The starting design was an 82-residue minibinder that sat against a thioesterase domain-containing protein from Betaproteobacteria, using its first helix and the strands of its sheet. All structures and binding outcomes described here were computed, not measured.

Target sequence: MDATSDQTLEQWQKKLSFLPYNRELDLRFGELTERGCILRLPYRPELIGDPESGALHVGAIAALVDTTFGYAVHRRLSERRGFATLDLRIEHLQRSTAGQDILCVGDCHKLTANVAFVRGSVYHDDPGAAIATGVGIYMFTGGATPMAARETE

Starting binder sequence: GVSPAELRRAVRAGVALAEEVARELAEEEDVREARIVQVAAREPFPGRRVVLVTVTLERRFRDGRIRISNVRRLYDFDLPGN

A model of the two together, with the target as the first chain:
Amino acid sequence: MDATSDQTLEQWQKKLSFLPYNRELDLRFGELTERGCILRLPYRPELIGDPESGALHVGAIAALVDTTFGYAVHRRLSERRGFATLDLRIEHLQRSTAGQDILCVGDCHKLTANVAFVRGSVYHDDPGAAIATGVGIYMFTGGATPMAARETE
Amino acid sequence: GVSPAELRRAVRAGVALAEEVARELAEEEDVREARIVQVAAREPFPGRRVVLVTVTLERRFRDGRIRISNVRRLYDFDLPGN
């Protein structure tokens, strides 16, 4: 394990908050787990998708899932690797409750040579009473592949 | 620009990578089959000897769902091999 696996929750929060997109949503690390993480999206009126119910916009839920799954992959990696979403599917099951934060758990349950597989759910207090569920597949990118023949001199 | 031989080398490398990815995707129990359905190559940076290979994969699930995904990789003929 490299030094990144020993980092504190505060250090992971700093990484998360480095990106303006994550700061705009006020995303918070709640927990690091064996195979991933739990993130929290604080309830804010600006994120309401249905003014009558107070339910959060499905776009905010999707942003939480995408970010959580990405950090679940980072959590499982012993070294930094670039990766990109190969596929992300979210099933929205029910509305969020007005005034309540939402949590997302991401479980990176399988790594292969080229691919990371993540699953998870969005919930208020019980992952079994999910607001949404998701599956994600991420492909390691690694930058450009060198193709020039090696010089023998 | 790249030569025709270099273009073929990039395409072969992109296909080989995508075949590896398809095998890894097909390891999932709910996936019946994963296969390549399209290959495309282009030179995205004028004046550079770089090829972008995009390989489109189709996953067919045991429940009948179908998902399309793209495997993309740059192949740089100005960078020496590892």

On the binder's helix, L17, V21 and L25 covered a hydrophobic patch formed by the target's L86, F117, I137 and M139, while E24 hydrogen-bonded to the target's T112 and N114. The binder's fourth strand ran alongside the target's loop from A144 to A148, pairing backbone to backbone. Binder arginines 59, 65 and 67 lay near the target's D87 and R89.

Each step mutated the binder's parent sequence, meaning the best design up to that point, and was compared with it.

## Step 1: A18L, R65S, S69L, V71P

From what the model says, A18L, R65S, S69L and V71P together likely enhanced binding. The binder's L18 reached target M139, which alanine had not, and P71 lay against target L86 where valine had met M139. L69 traded a hydrogen bond to the backbone of target L86 for packing against L86 and D87. S65 removed a positive charge from beside target R89. More buried hydrophobic surface and less repulsion plausibly contributed, though no mutation was isolated. This variant became the parent sequence.

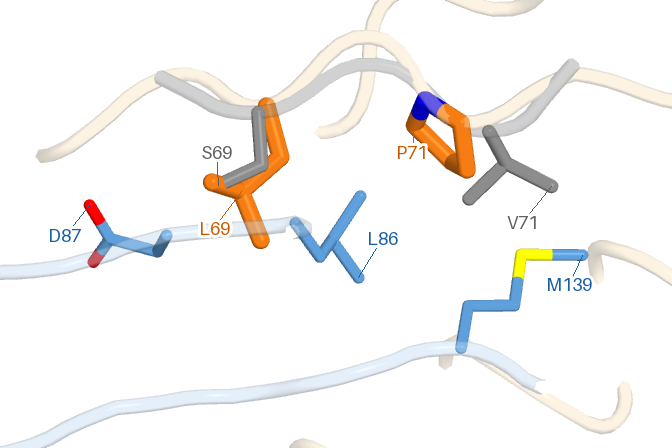
S69L and V71P near target L86, D87 and M139, with old side chains in gray, new ones in orange and target residues in blue. These views use one predicted model apiece and draw its polar contacts as dashes; only those that persist from model to model count as bonds in the text.

## Step 2: L17W, L25S, R73Y, D76K

With L17W, L25S, R73Y and D76K in place, the target was predicted to be engaged far worse than by the parent sequence. The model could not place this binder reliably. In the parent, L25 had covered target F117 and I137, and R73 had hydrogen-bonded to target F140, T141 and T145. Serine offers little hydrophobic surface and tyrosine has fewer hydrogen-bond donors, so either could have mattered. The parent was kept.

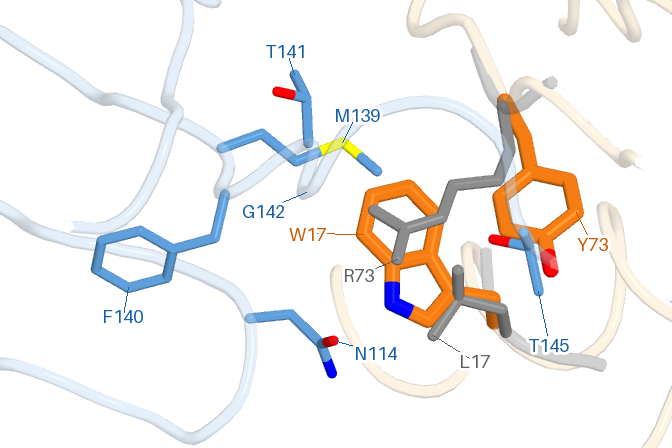
R73Y and L17W laid onto the earlier pose, near target N114, M139, F140, T141 and T145.

## Step 3: A13R, L25I, R72I

In terms of predicted binding, A13R with L25I and R72I was a step backward. The binder's R13 rested on target M147, which alanine had only grazed. I25 kept target I137 but exchanged F117 for V115, and position 72 remained at the fringe of target M139. The salt bridge to target K110 passed from binder E27 to E28. These modest changes did not clearly explain the decline, and the parent stayed.

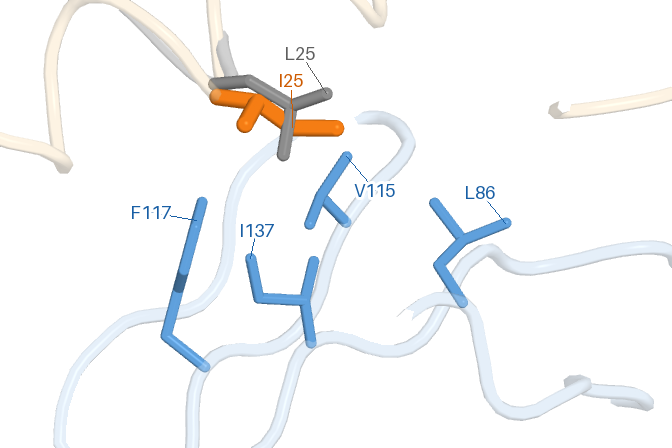
L25I among target L86, V115, F117 and I137.

## Step 4: L69R

The computed outcome of L69R was a large loss of binding. Leucine, on the binder's third strand, had lain against target L86 and D87; with arginine, no dependable pose emerged. Although a nearby aspartate might seem to invite a salt bridge, the long, charged side chain probably could not be accommodated beside L86. The mutation was dropped.

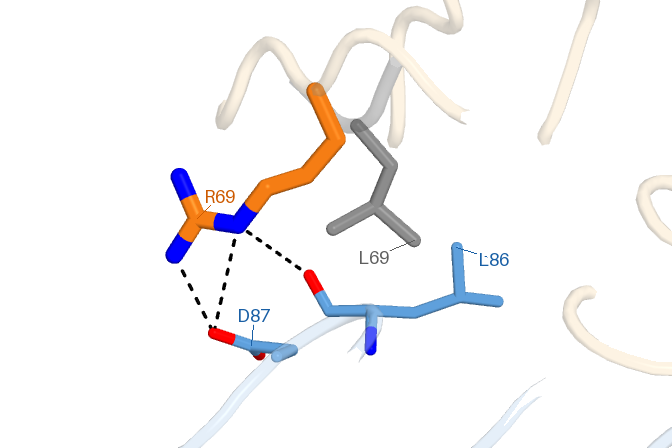
L69R beside target L86 and D87.

## Step 5: R12M, V21N, L25R, L69E

According to the model, R12M, V21N, L25R and L69E likely diminished binding greatly. The binder adopted a different pose, with its M12 against target A63. Its positions 21, 25 and 69, formerly on the hydrophobic patch, no longer held the target. Burying polar or charged groups costs them their water, which may be why the original site was abandoned. The parent was retained.

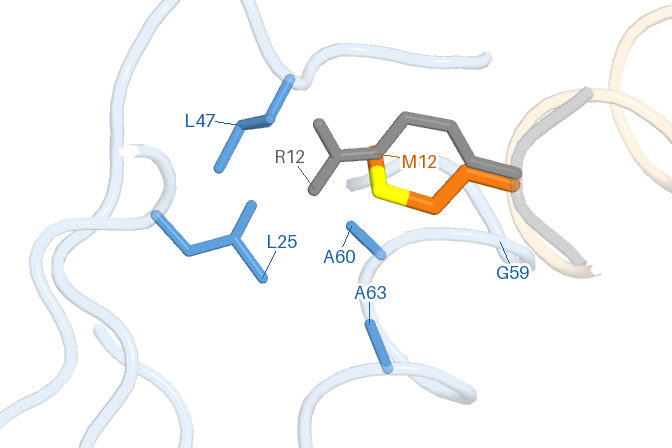
R12M with the old binder laid onto the new pose, near target L25, L47, G59, A60 and A63.

## Step 6: V21I, E28S, L69V, L74I

Carrying V21I, E28S, L69V and L74I, the binder was expected to engage the target less well than its parent. I21 added target V115 to its contacts, and V69 and I74 kept their partners, but S28 only brushed target F117. Binder L18 left target M139 as P71 reached it, and binder R73 lost hydrogen bonds to target T141 and T145. Small changes in shape may have disturbed the fit nearby. None was carried forward.

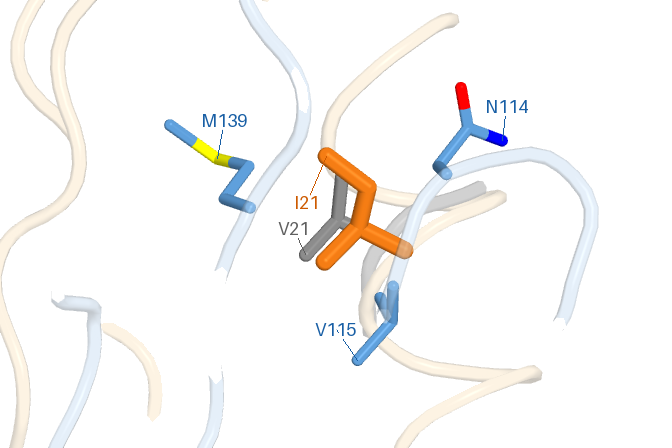
V21I near target N114, V115 and M139.

## Step 7: F77L

For modelled binding, F77L was a large step backward. Phenylalanine, in the loop after the binder's fourth strand, had packed against target M147, and leucine did not. The pose shifted, binder R9 lost its packing on M147, and binder R73 lost its hydrogen bond to target T145. Aromatic rings pair well with methionine, and this ring appeared to steady that end of the interface. F77 was kept.

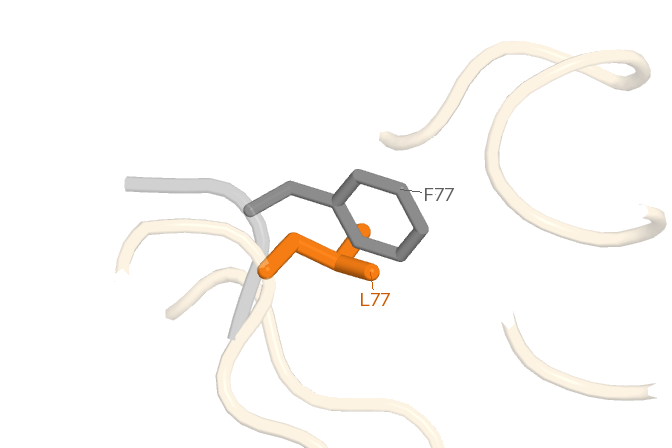
F77L with the old binder laid onto the new pose and no target residue close enough to be drawn.

## Step 8: L25M, E28R, L79F

The predicted result of L25M, E28R and L79F was a severe loss of binding. No trustworthy complex was obtained. In the parent, L25 and E28 had both touched target F117, and L79 had rested on target P146. Longer or bulkier side chains might have crowded these sites, and R28 brought positive charge toward target K110, but the causes could not be separated. The parent stood.

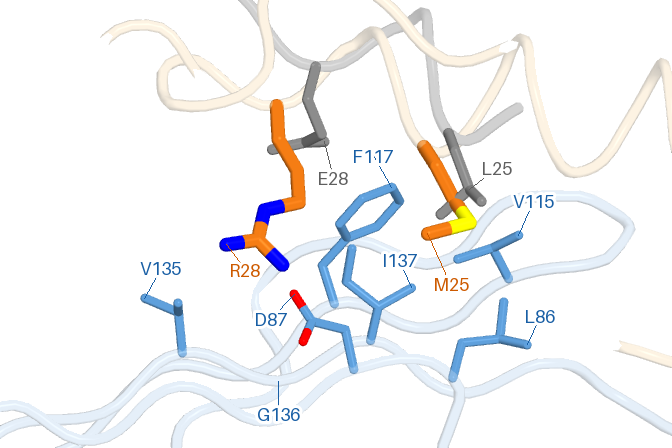
L25M and E28R near target L86, D87, V115, F117 and I137.

## Step 9: V21A, E28D, L74E

The model indicated that V21A, E28D and L74E likely weakened binding. The binder's A21 still touched target N114 but no longer reached M139. The shorter D28 lost target F117, and E74 lost both the packing on target A144 and the backbone hydrogen bond to T145. Binder L25 also slid from target I137 to V115. Thinner packing across the site was a plausible cause, and the variant was set aside.

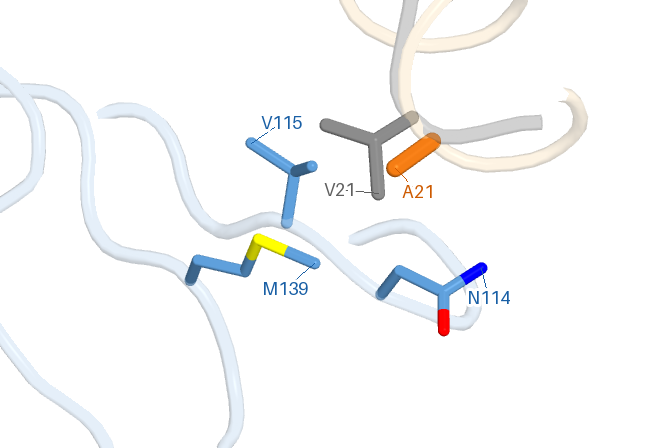
V21A near target N114, V115 and M139.

## Step 10: E24W

With E24W in place, predicted engagement of the target was far poorer than the parent's. The binder's glutamate had hydrogen-bonded to target T112 and to both the side chain and backbone of N114. Tryptophan is much bulkier and cannot accept those bonds as a carboxylate does, which probably explains why no reliable pose was found. E24 remained.

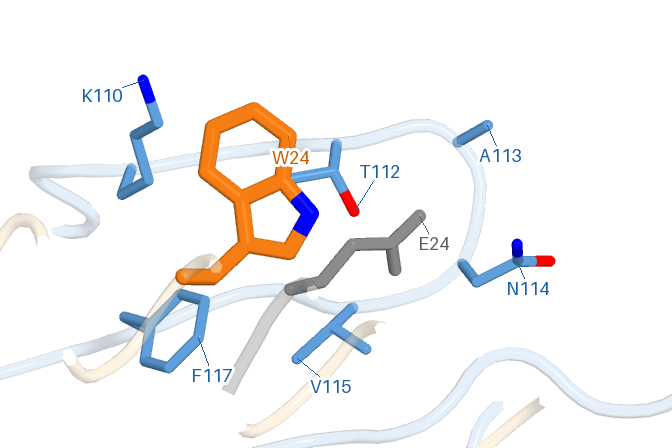
E24W near target K110, T112, N114, V115 and F117.

## Step 11: R9L, L18D, R59M, P80S

In computed binding, R9L, L18D, R59M and P80S together fell far behind the parent sequence. The binder's placement became uncertain. R9 had lain along target M147 and R150, L18 had covered target M139, and R59 had formed a salt bridge with target D87. A charged aspartate facing methionine was one likely liability, though it was not tested alone. The parent was unchanged.

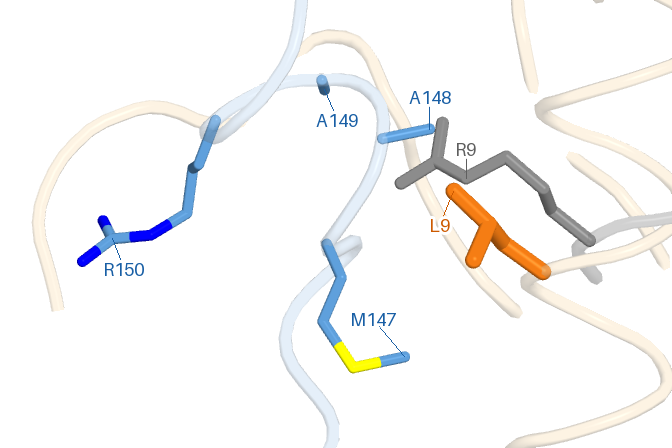
R9L near target M147, A148, A149 and R150.

## Step 12: R72S, F77Y, L79A

The expected outcome of R72S, F77Y and L79A was a loss of binding. The binder's Y77 preserved the aromatic contact with target M147, and S72 stayed marginal to the interface. However, A79 fell short of target P146, and binder R9 stopped packing against M147. A looser hold on this target loop may have accounted for the loss. These mutations were discarded.

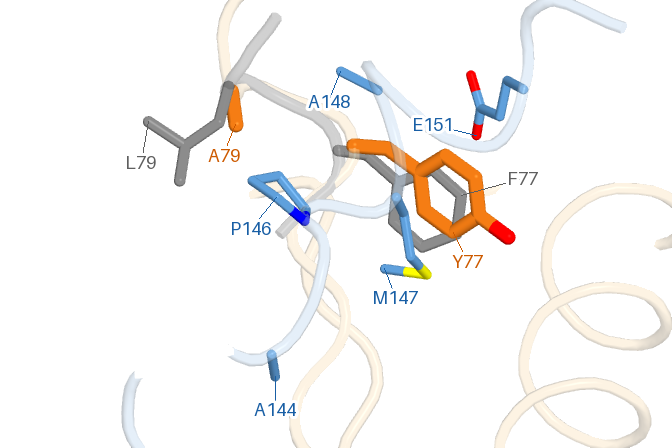
L79A and F77Y near target A144, P146, M147, A148 and E151.

## Step 13: L18T, E24D, L69P, Y75H

From the model's prediction, L18T, E24D, L69P and Y75H likely reduced binding sharply. No convincing pose remained. Aspartate kept the charge of binder E24 but may have been too short for target T112 and N114. Proline could have distorted the binder's third strand, while T18 and H75 offered less hydrophobic surface to target M139 and M147, respectively. The parent was kept.

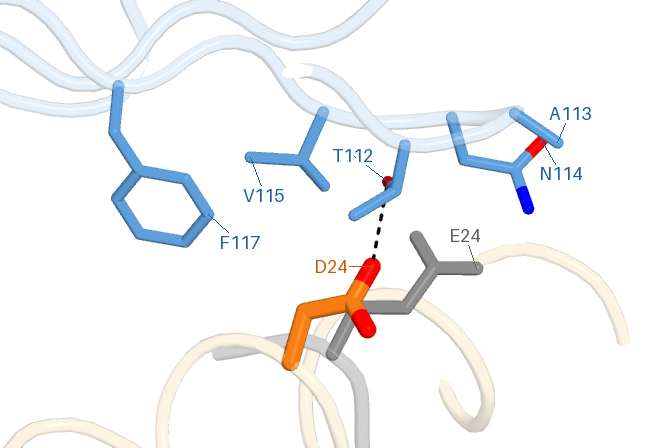
E24D near target T112, A113, N114, V115 and F117.

## Step 14: A10V, E24K, Y75R, L79P

With A10V, E24K, Y75R and L79P, the target was modelled as engaged far worse than by the parent. The binder again had no well-defined position. K24 put a hydrogen-bond donor where an acceptor had served, R75 replaced a ring that had covered target T145 and M147, and P79 replaced the leucine on target P146. Any of these could have contributed, and none was adopted.

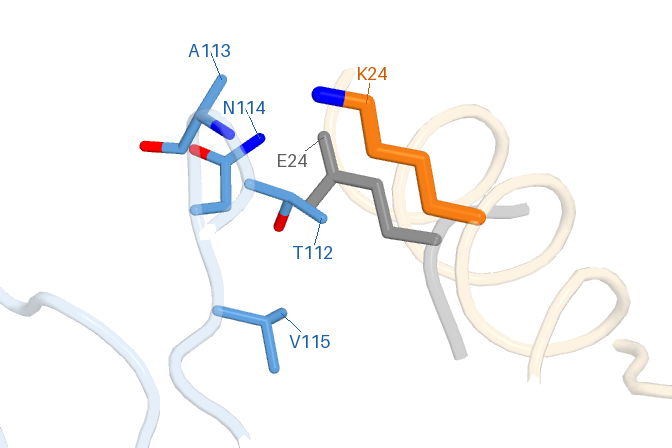
E24K laid onto the earlier pose, near target T112, A113, N114 and V115.

## Step 15: A13R, E19R, L25I

In terms of predicted binding, A13R with E19R and L25I was an improvement. The binder's R13 lay on target M147, and I25 added target V115 while retaining F117 and I137. Binder E28 gained a hydrogen bond to target H109, although salt bridges to target K110 and D87 were lost. R19 made no lasting contact.

Step 3 had shared A13R and L25I, so the difference lay in adding E19R, keeping R72, or both. Neither position held the target directly, suggesting an indirect effect. This variant became the parent sequence.

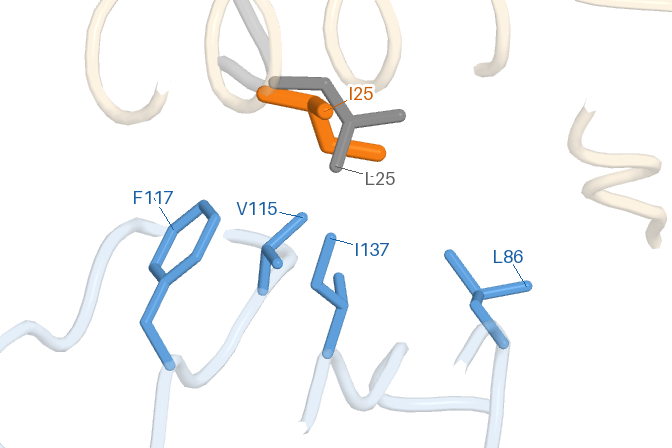
L25I among target L86, V115, F117 and I137.

## Step 16: R59V

The computed outcome of R59V was a gain in binding. In this parent, the arginine on the binder's second strand only skimmed target D87 and I137, and valine made no persistent contact. Nearby, however, binder F61 settled against target R89 and binder S65 hydrogen-bonded to it. Valine suits a strand, and removing an underused positive charge may have eased the approach to R89. The mutation joined the parent sequence.

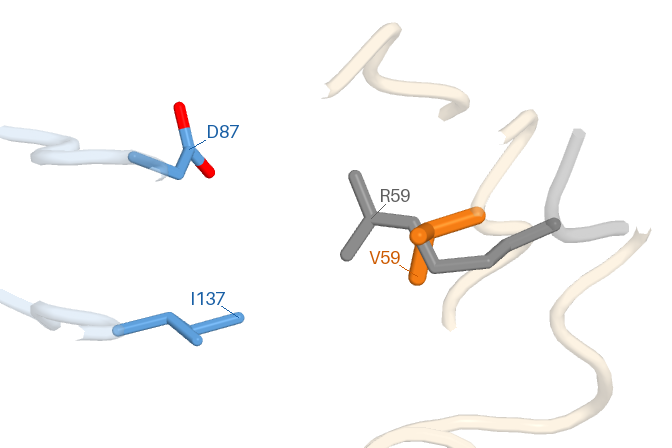
R59V near target D87 and I137.

## Step 17: E29P

By the model's account, E29P likely diminished binding. Neither residue contacted the target steadily from this loop after the binder's helix. Salt bridges formed from binder E28 to target K110 and from binder D30 to target R89, but I25 lost target V115, and the hydrogen bonds of binder E27 and S65 disappeared. Proline's rigid backbone may have displaced its neighbors. E29 was retained.

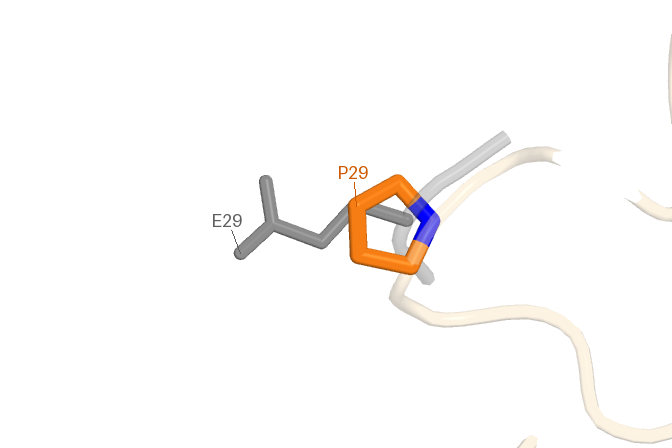
E29P, with no target residue close enough to be drawn.

## Step 18: F45Y

With F45Y in place, the target was predicted to be engaged about as well as by the parent. This binder loop position lay outside the interface with either ring, so the added hydroxyl presumably mattered little. Binder R73 gained packing on target T141, while binder L79 lost a backbone hydrogen bond to target A148. The parent was kept.

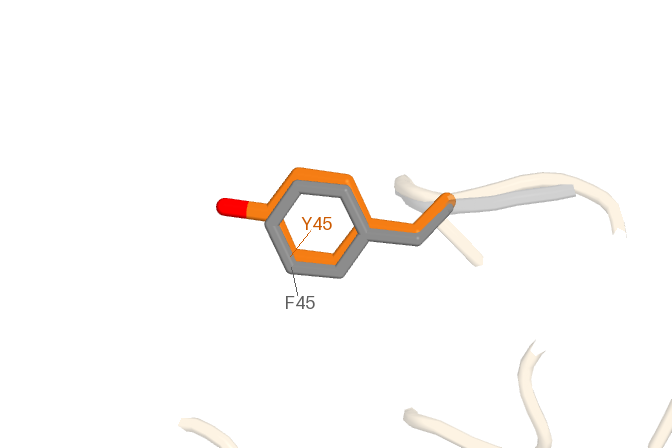
F45Y, with no target residue close enough to be drawn.

## What the target favored

The best design came from step 16 and carried A13R, A18L, E19R, L25I, R59V, R65S, S69L and V71P. It was predicted to bind far better than the starting design, with a confidently modelled interface.

Final binder sequence: GVSPAELRRAVRRGVALLREVAREIAEEEDVREARIVQVAAREPFPGRRVVLVTVTLEVRFRDGSIRILNPRRLYDFDLPGN

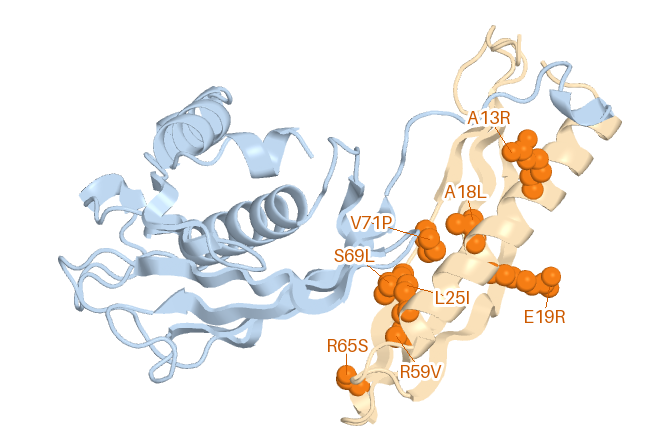
The whole final complex, with the target in pale blue, the binder in pale orange and side chains that differ from the start as orange spheres.

The predictions favored nonpolar side chains at binder positions 18, 21, 25, 69 and 71, covering target L86, V115, F117, I137 and M139. At binder position 24 they favored glutamate, hydrogen-bonded to target T112 and N114; every variant replacing it fared far worse.

Along the target's loop, they favored backbone pairing through binder L74 and D76, hydrogen bonds from R73, and leucine at 79 against target P146. Target M147 was best met by an aromatic ring at binder position 77, accompanied by R9, R13 and Y75. Around target D87 and R89, they favored keeping the salt bridge from binder R67, with small, uncharged residues at 59 and 65.

The clearest changes to avoid, each computed to be harmful alone, were tryptophan at 24, proline at 29, arginine at 69 and leucine at 77. Combined mutations also argued, less directly, against placing charges on the hydrophobic patch or shortening the side chains that covered it.